# Reading the interface between a minibinder and a bacterial PDZ protein

The surface this minibinder covers runs from an exposed strand edge, across a patch of hydrophobic and acidic side chains, to a region of aromatic and polar loops. It belongs to a bacterial PDZ domain-containing protein, which the 74-residue binder meets with three helices and a short strand. All structures and outcomes here are model predictions, untested by experiment.

Target: MGRPDFHPRAAAGGGLVWILLLLGPAPAYPLSPDEGNTIRVFEDVHVGVVNITNYAVAYDYFLTPVPTEASGTGSIIDKNGHVLTNNHVVANAKRLQVTLADGTHWPAKLVGRDPQTDLAVIRINATPDRLRPLPWGDSRKLRVGQKVLAIGNPFGLEQTLTTGIVSAVRKRLKIGDVEVADVIQTDAAINPGNSGGPLLDSEGRMVGINTAIFSPSGASAGIGFAIPVATARKVAAELISHGYVRYAYAGLELQTILPAAAKSLGLPVEKGSLIAKVVPGGPAAKAGLKGGDRYVEIGNLILLIGGDIITGIQGQSTDTAEQVISILRERKPGDTVQMSVVRGRKRIAVPLTLEERPRP

Starting binder: MTEEEREKKMFDLQRLAALYDDVMEAGSDNDRAISLFARMRVAAAELGMTEEDLEEWIIEFREIGVGIKVFYPD

Predicted starting complex, target first:
Amino acid sequence: MGRPDFHPRAAAGGGLVWILLLLGPAPAYPLSPDEGNTIRVFEDVHVGVVNITNYAVAYDYFLTPVPTEASGTGSIIDKNGHVLTNNHVVANAKRLQVTLADGTHWPAKLVGRDPQTDLAVIRINATPDRLRPLPWGDSRKLRVGQKVLAIGNPFGLEQTLTTGIVSAVRKRLKIGDVEVADVIQTDAAINPGNSGGPLLDSEGRMVGINTAIFSPSGASAGIGFAIPVATARKVAAELISHGYVRYAYAGLELQTILPAAAKSLGLPVEKGSLIAKVVPGGPAAKAGLKGGDRYVEIGNLILLIGGDIITGIQGQSTDTAEQVISILRERKPGDTVQMSVVRGRKRIAVPLTLEERPRP
Amino acid sequence: MTEEEREKKMFDLQRLAALYDDVMEAGSDNDRAISLFARMRVAAAELGMTEEDLEEWIIEFREIGVGIKVFYPD
């Protein structure tokens, strides 16, 4: 009789077993389910989070050199020794060193950099049994309010952990020539120490790569950013395969037209993006887009006018050169976009087929 | 130098400065920064500017508001 319901004296030690099951494992101390999850995720994944030391030369704005030793964080992404991090963590390196969670030091080689997304891949020649790759998550499924964990290894001795939530997903965020779509905003502390390291979901999967480049001073306390893993996974694959990311290219040089300049010059638009130059032999040239032919001084600036004025792409109005570039950066080589332009006084549609960005 | 030639050389300098400002704001590509600044020096020298003149001009150019700078995808 395998049926010790209540009595079951089976229960048994019949009543005793039943009583023991009833009095069974109460926690000796309660961790909240959230605390237990946070601890479990950290324990499961921290060995895949590494320190990166960059021996470099920094420059001021006028290129005065200063030797530096900088430290950041990376994530092991495969058994081949690839480590994903920020571009700014590994930038300008004379020498790179990775410190694994076991405290061992490994020389690293740069595989590739992508300054546009602030991502890079480096490689160490460690045996596969020392490597604990972090699992990929899905940043496109993130919801505001979802728990996230940021892990760093800023000193090579101990990993650090910060926690928070997804505060927002920013459609686009830009500083200088760094521009990233669907940037994860979080109130988890993001700082130089965990920059380049993973932002994890509650299942221990990477949903982002922490970056301090958008808030290096911490002036916006409680606001941190991470590059979405949807971007980082694609960039890492491109860097591993090719050493660089193959970006779409239009072959355009643009200037924003402000209303005052448009009025002063008698332009047929109040604002838009002036095509100043078309790169010879490039996509815009092949599409028949026209650059400017006359220099005009307006205040402290010189415009090159007489070319086409972009007013929209794919039916979306554009007011600035920056808006045009941002839309085109979402495209892939080989994509064709419909450009709405003003040429003289005529409004025309021009199909533009994008190509691969030339390498320098 | 004709006024048209000056305007063209100034346009070229301001284009390079906008690109350089973007690279230096990110702070992560020394080789590109060095190349762009060297090209700025050449452009400035063709305008009769000293190194000090160029540095002062760059400081003033950086203070120009968003949306009126030359924007150039290089």
């Amino acid at each position: 009789m395998g049926r010790p319901d209540f009595h079951p004296r089976a229960a048994a030690g019949g009543g005793l077993v039943w009583i023991l099951l009833l009095l069974g494992p109460a926690p000796a101390y309660p961790l909240s389910p959230d605390e237990g999850n946070t601890i479990r995720v950290f324990e499961d994944v921290h060995v895949g989070v590494v320190n990166i030391t960059n021996y470099a030369v920094a420059y001021d704005y006028f290129l005065t050199p200063v030797p530096t030793e900088a430290s950041g964080t990376g994530s092991i992404i495969d058994k081949n020794g690839h480590v994903l991090t920020n571009n700014h963590v590994v930038a300008n390196a004379k020498r790179l060193q990775v410190t694994l969670a076991d405290g061992t030091h490994w020389p690293a080689k740069l595989v590739g950099r992508d300054p546009q997304t602030d991502l890079a891949v480096i490689r160490i020649n460690a045996t596969p049994d020392r490597l604990r790759p972090l699992p990929w998550g899905d940043s496109r499924k993130l919801r505001v309010g979802q728990k996230v964990l940021a892990i760093g290894n800023p000193f090579g001795l101990e990993q650090t952990l910060t926690t928070g939530i997804v505060s927002a997903v920013r459609k686009r965020l830009k500083i200088g020539d760094v521009e990233v779509a669907d940037v994860i905003q979080t109130d988890a502390a993001i700082n130089p120490g965990n920059s380049g390291g993973p932002l994890l979901d509650s299942e221990g999967r990477m949903v982002g790569i922490n970056t301090a480049i958008f808030s290096p001073s911490g002036a916006s306390a409680g606001i941190g950013f991470a590059i979405p893993v949807a971007t980082a996974r694609k960039v890492a694959a491109e860097l591993i395969s090719h050493g660089y990311v193959r970006y779409a290219y239009a072959g355009l040089e643009l200037q924003t037209i402000l209303p005052a300049a448009a009025k002063s010059l008698g332009l047929p638009v109040e604002k838009g993006s002036l095509i100043a130059k078309v790169v010879p032999g490039g996509p815009a040239a092949k599409a028949g887009l026209k650059g400017g032919d006359r220099y005009v001084e307006i205040g402290n600036l010189i415009l090159l006018i007489g070319g086409d004025i972009i007013t929209g792409i794919q039916g979306q109005s554009t007011d600035t050169a920056e808006q045009v570039i941002s839309i085109l950066r979402e495209r892939k080589p080989g994509d064709t976009v419909q450009m709405s332009v003003v040429r003289g006084r005529k409004r025309i549609a021009v199909p533009l087929t994008l190509e691969e960005r030339p390498r320098p | 130098m004709t006024e048209e030639e000056r305007e063209k050389k100034m346009f070229d300098l301001q284009r390079l400065a906008a690109l350089y400002d973007d690279v230096m704001e990110a702070g992560s590509d020394n080789d590109r920064a060095i190349s762009l600044f060297a090209r700025m020096r050449v452009a400035a020298a063709e305008l009769g500017m000293t190194e000090e003149d160029l540095e002062e001009w760059i400081i003033e150019f950086r203070e120009i508001g968003v949306g009126i700078k030359v924007f150039y995808p290089d």

Each variant is made from, and compared with, the best design so far, called the template.

## 1. Ala26 to Met and Tyr72 to Leu

Binder Ala26, in the first helix, grazes target Asp177, Val178 and Ile213, while Tyr72, just past the strand, rests on target Glu253. Our calculations indicate that the pair is roughly neutral toward complex formation.

Met26 settles against target Ile175, Gly176, Val178 and Ile213, and Leu72 adds target Val279. The extra packing brings no clear benefit, so the template stays.

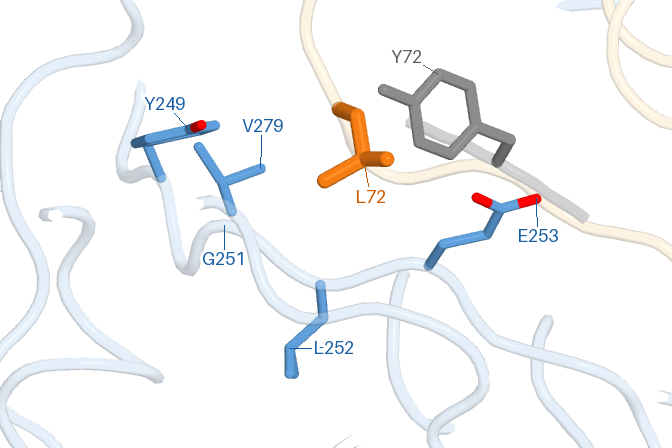
Tyr72 to Leu near target Glu253 and Val279, with the old binder overlaid on the new pose (old side chain gray, new orange, target blue). Each close-up shows one of several predicted models, with close polar atoms joined by dashes; the discussion ignores those that don't recur across predictions.

## 2. Phe11 to Ile and Asp22 to Ala

In the first helix, Phe11 nestles among target Gln255, Lys277, Tyr295, Ile302 and Leu304, and Asp22 touches target Gly176. Per the model, binding moves downward.

The variant cannot be placed reliably, so its contacts are unknown. Losing a well-surrounded ring is a plausible cause, though either mutation could be responsible.

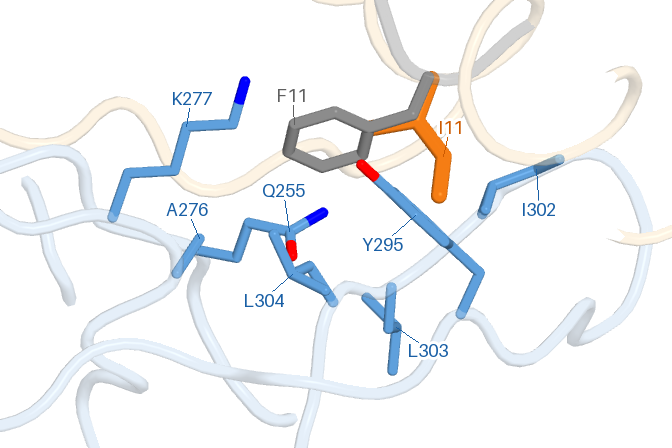
Phe11 to Ile, overlaid on the template's pose, near target Tyr295, Ile302 and Leu304.

## 3. Glu7 to Asp and Lys8 to Val

Both first-helix residues lie against target Tyr295, with Glu7 near the like charge of target Glu297. Of template and variant, neither is clearly the better predicted binder.

Both replacements keep the Tyr295 contact, and Asp7, still acidic, also touches target Ile302. Neither is kept.

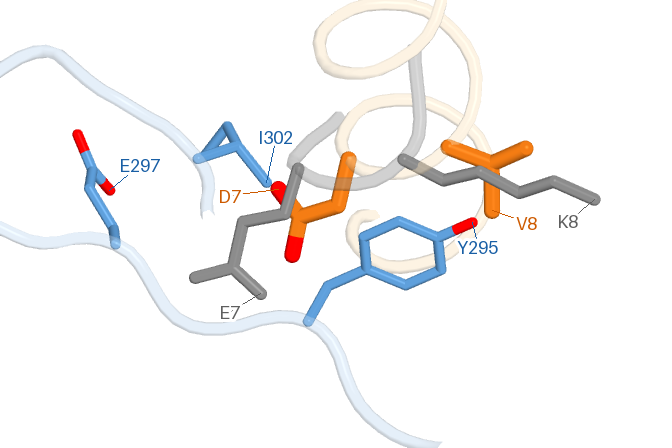
Glu7 to Asp and Lys8 to Val beside target Tyr295, Glu297 and Ile302.

## 4. Phe11 to Tyr and Phe71 to Asp

Phe11 occupies the patch around target Ile302, while Phe71, on the binder's strand, leans on target Ile325. Our calculations indicate that these mutations strongly favor complex formation, and the variant becomes the template.

Tyr11 keeps much of the ring's packing and hydrogen-bonds to target Glu253. Asp71 hydrogen-bonds to the backbone of target Ala250, and backbone pairing appears between Asp71 and target Leu252, and between Gly67 and target Thr256. Both helix and strand seem better anchored, though their shares of the gain cannot be separated.

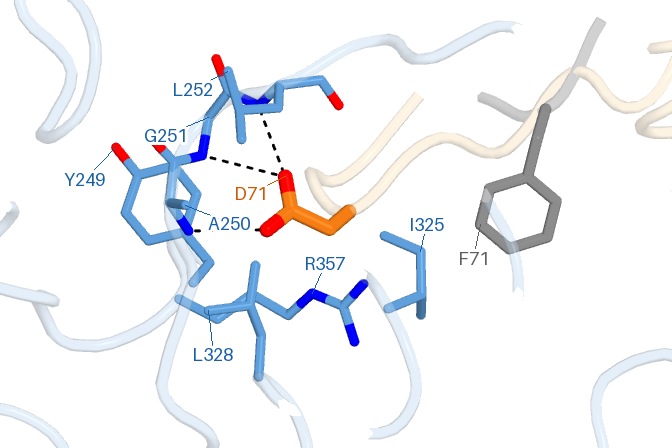
Phe71 to Asp near target Ala250, Leu252 and Ile325, with the old binder overlaid on the new pose.

## 5. Asp71 to Leu

Asp71 bonds to the target backbone at Ala250 and Leu252 and touches target Ile325. Modelled binding moves sharply downward.

Leucine preserves the Leu252 pairing but loses the other two contacts. As with phenylalanine, its side chain cannot hydrogen-bond, which suggests that this site values a small polar group over hydrophobic bulk.

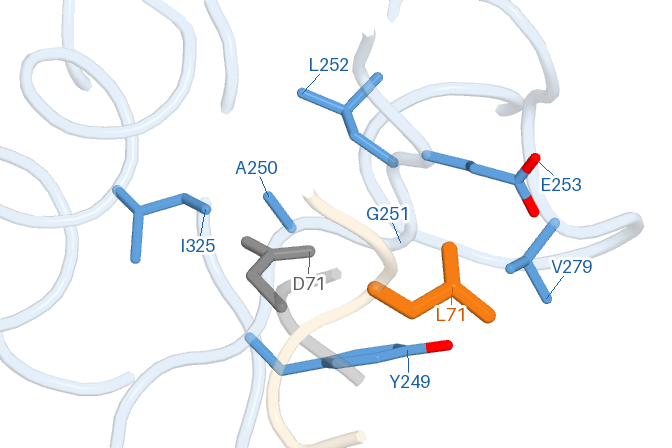
Asp71 to Leu beside target Ala250, Leu252 and Ile325.

## 6. Tyr11 to Met

Tyr11 hydrogen-bonds to target Glu253 while lying against target Tyr295, Ile302 and Leu304. Of the two designs, the template is by far the better predicted binder.

Methionine reaches the same hydrophobic residues but gives up Glu253. Greasy contact alone appears insufficient: the rigid ring, its hydroxyl or both probably matter.

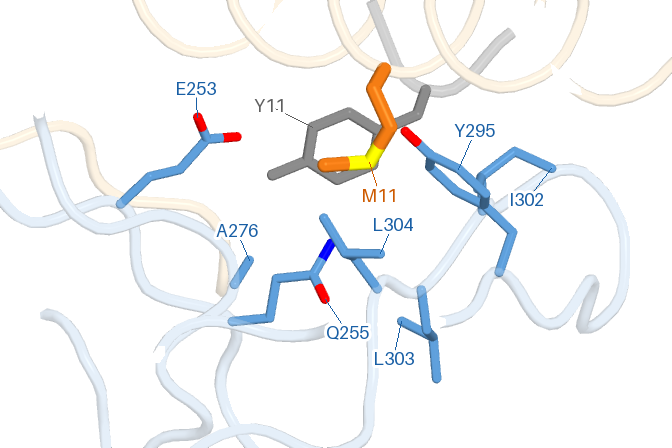
Tyr11 to Met among target Glu253, Tyr295, Ile302 and Leu304.

## 7. Glu7 to Leu

Glu7 still touches target Tyr295, close to the negative charge of target Glu297. Our calculations indicate that leucine favors complex formation, and it joins the template.

Leu7 fits against target Tyr295, Glu297 and Ile302. Aspartate also reached Ile302 in variant 3 without a clear gain, so the benefit likely comes from replacing an acid with a nonpolar side chain.

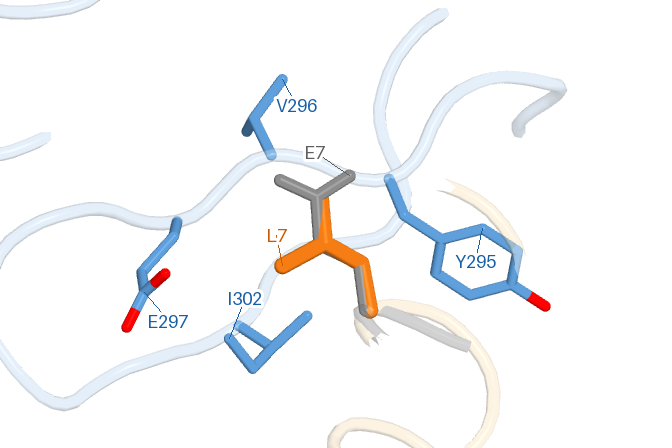
Glu7 to Leu beside target Tyr295, Glu297 and Ile302.

## 8. Asp22 to Glu and Lys69 to Glu

Asp22 contacts target Gly176 and Asp177. On the strand, Lys69 pairs its backbone with target Leu254 and lies along target Ala321, Glu322 and Ile325. Per the model, binding hardly moves.

Glu22 forms a salt bridge with target Lys174, while Glu69 keeps the pairing but brings a like charge near Glu322. These effects may cancel, and the template stays.

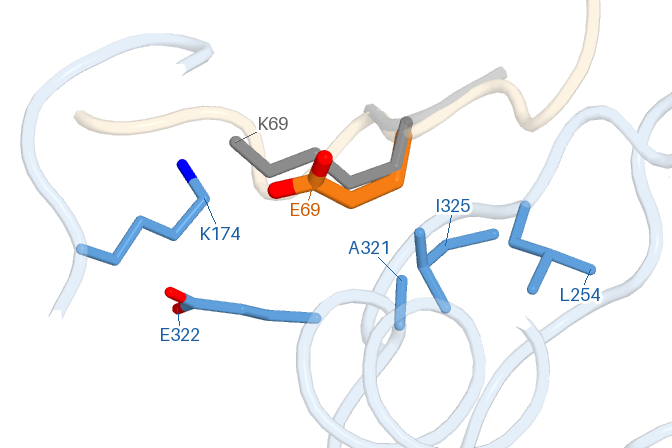
Lys69 to Glu near target Lys174, Leu254 and Glu322.

## 9. Lys8 to Glu and Ile68 to Phe

Lys8 touches target Tyr295, and the strand's Ile68 touches target Gln255. Neither design stands out as the better predicted binder.

Both contacts survive, and Phe68 extends to target Glu253, but binder Asp12 loses its salt bridge to target Lys277. The mutations are left behind.

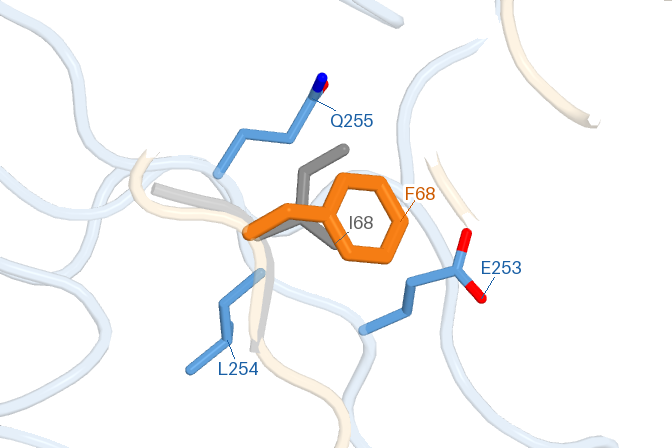
Ile68 to Phe beside target Glu253, Leu254 and Gln255.

## 10. Glu55 to Arg and Ile68 to Leu

Glu55, in the third helix, rests on target Phe62, and Ile68 on target Gln255. Our calculations find the pair about neutral, so the template is unchanged.

Leu68 shifts to target Glu253. Arg55 still meets Phe62, suggesting that this contact cares little about charge.

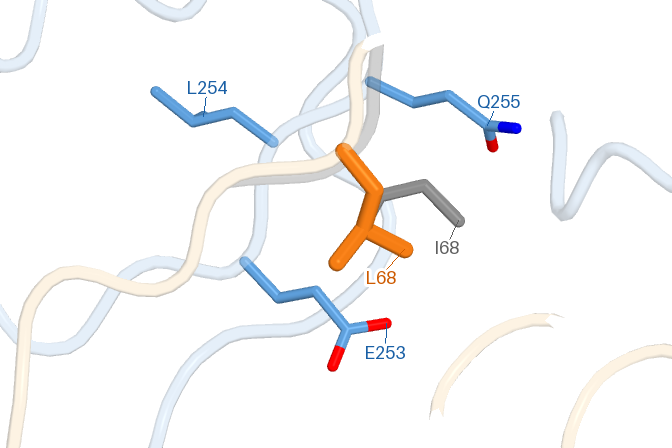
Ile68 to Leu beside target Glu253, Leu254 and Gln255.

## 11. Arg15 to Gly and Glu55 to Asp

Arg15, in the first helix, forms a salt bridge with target Glu253, while Glu55 touches target Phe62. Predicted binding moves downward.

Gly15 makes no lasting contact. Asp55 still reaches target Phe62, but binder Phe37 and Ile58 no longer do. The missing salt bridge is a likely cost, and glycine may also loosen the helix, though Asp55 could contribute.

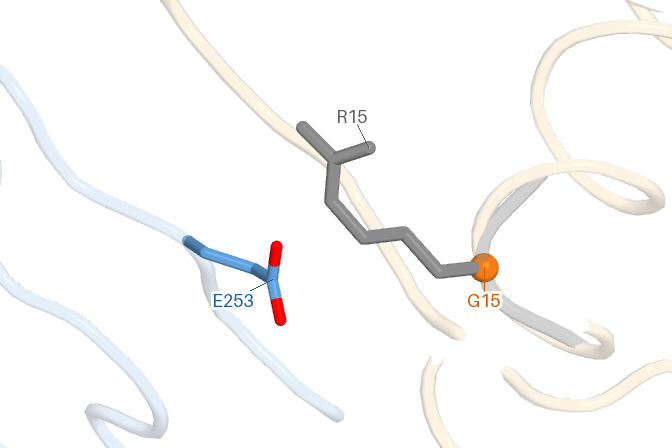
Arg15 to Gly opposite target Glu253.

## 12. Ser28 to Asp and Phe61 to Met

Ser28, in the loop after the first helix, makes a backbone hydrogen bond to target Arg113. Binder Phe61, in the third helix, has no persistent target contact. The better predicted binder is the variant, which becomes the template.

Asp28 forms a salt bridge with Arg113 and a hydrogen bond with target Asn87, whereas Met61 only brushes target Asn300 and Leu301. The charge pair is the more obvious explanation, but neither mutation is tested alone.

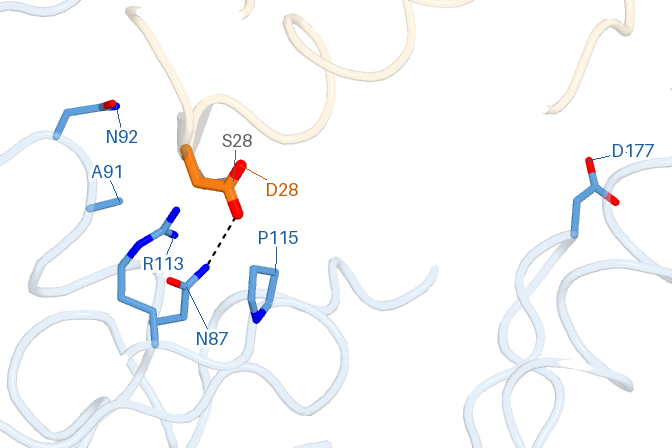
Ser28 to Asp near target Asn87, Asn92 and Arg113.

## 13. Lys69 to Tyr

Lys69 now has a salt bridge to target Glu322 alongside its earlier packing and backbone pairing. Our calculations indicate that tyrosine is roughly neutral, and lysine stays.

Tyr69 loses the bridge and target Ile325 but still pairs with target Leu254 and touches Ala321 and Glu322. The backbone may matter more here than the charge.

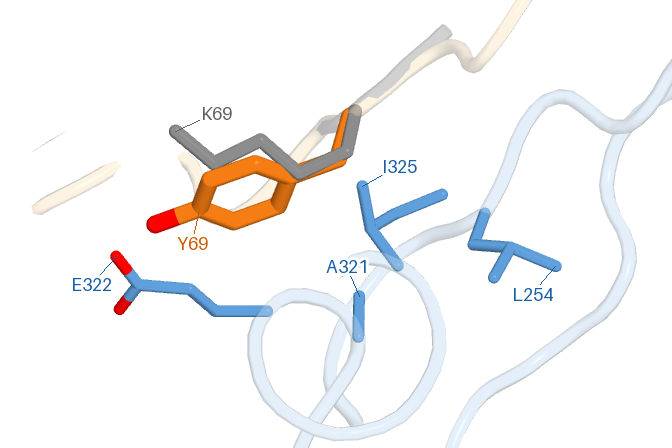
Lys69 to Tyr near target Leu254, Ala321, Glu322 and Ile325.

## 14. Gln14 to Ile and Arg15 to Tyr

In the first helix, Gln14 hydrogen-bonds to the backbone of target Ile302, and Arg15 bridges to target Glu253. Per the model, binding falls steeply.

Each new side chain touches the same partner, but both polar bonds disappear. Packing apparently cannot replace them, although the cost of each mutation is unresolved.

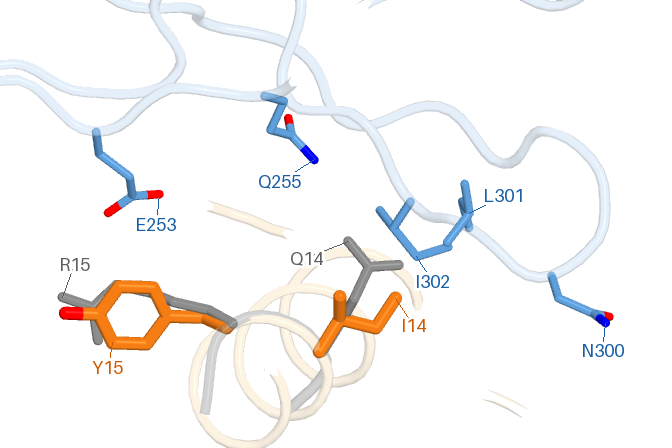
Gln14 to Ile and Arg15 to Tyr near target Glu253 and Ile302.

## 15. Lys8 to Met

Lys8 lies against target Tyr295. Neither design is clearly the better predicted binder, so the template stays.

Methionine keeps that contact, as valine and glutamate did, which points to a tolerant position.

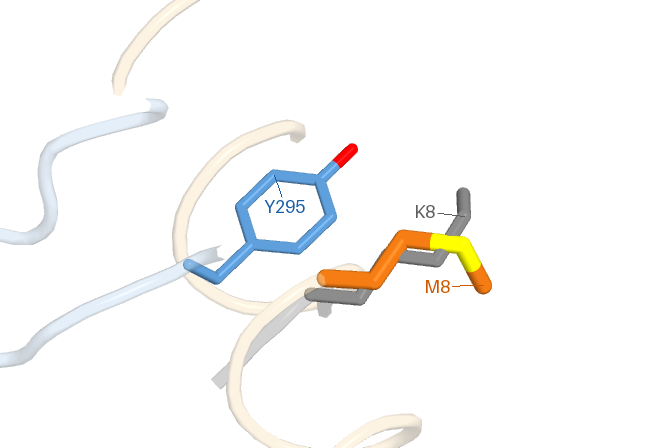
Lys8 to Met beside target Tyr295.

## What this target wants

The best design is variant 12, predicted to bind far better than the start. It carries Glu7 to Leu, Phe11 to Tyr, Ser28 to Asp, Phe61 to Met and Phe71 to Asp.

Final binder: MTEEERLKKMYDLQRLAALYDDVMEAGDDNDRAISLFARMRVAAAELGMTEEDLEEWIIEMREIGVGIKVDYPD

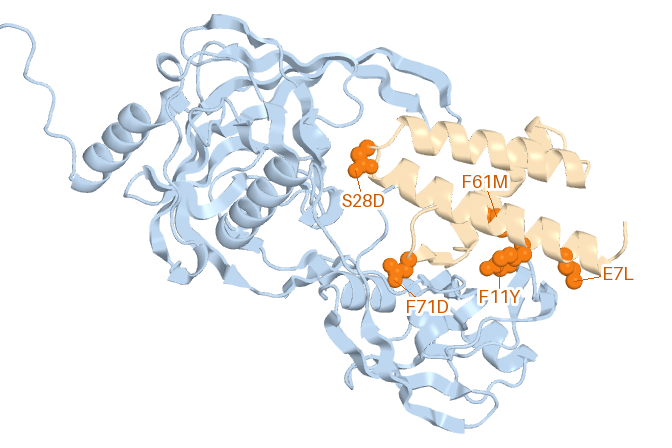
The final complex, with the target pale blue, the binder pale orange and side chains that differ from the start as orange spheres.

On the binder's first helix, the predictions favor packing combined with specific polar bonds. That means a nonpolar leucine at position 7 beside target Tyr295, and a tyrosine at 11 that covers the hydrophobic patch while bonding to target Glu253. Paired mutations also argue for keeping Gln14 on the backbone of target Ile302 and Arg15 on Glu253.

On the strand, they favor backbone pairing with target Leu252 and Leu254, with aspartate at position 71, which in the final design bonds to target Ala250 and Arg357. An acid at loop position 28, facing target Arg113, probably helps too. Binder Tyr20, Met24, Phe37 and Ile58 cover target Tyr61, Phe62 and Leu63, but no variant tests them.

Binder positions 8, 68 and 69 appear to allow varied side chains. The predictions disfavor an acid at position 7 and, above all, trading the polar bonds at 11, at 71, or at 14 and 15 together for packing alone.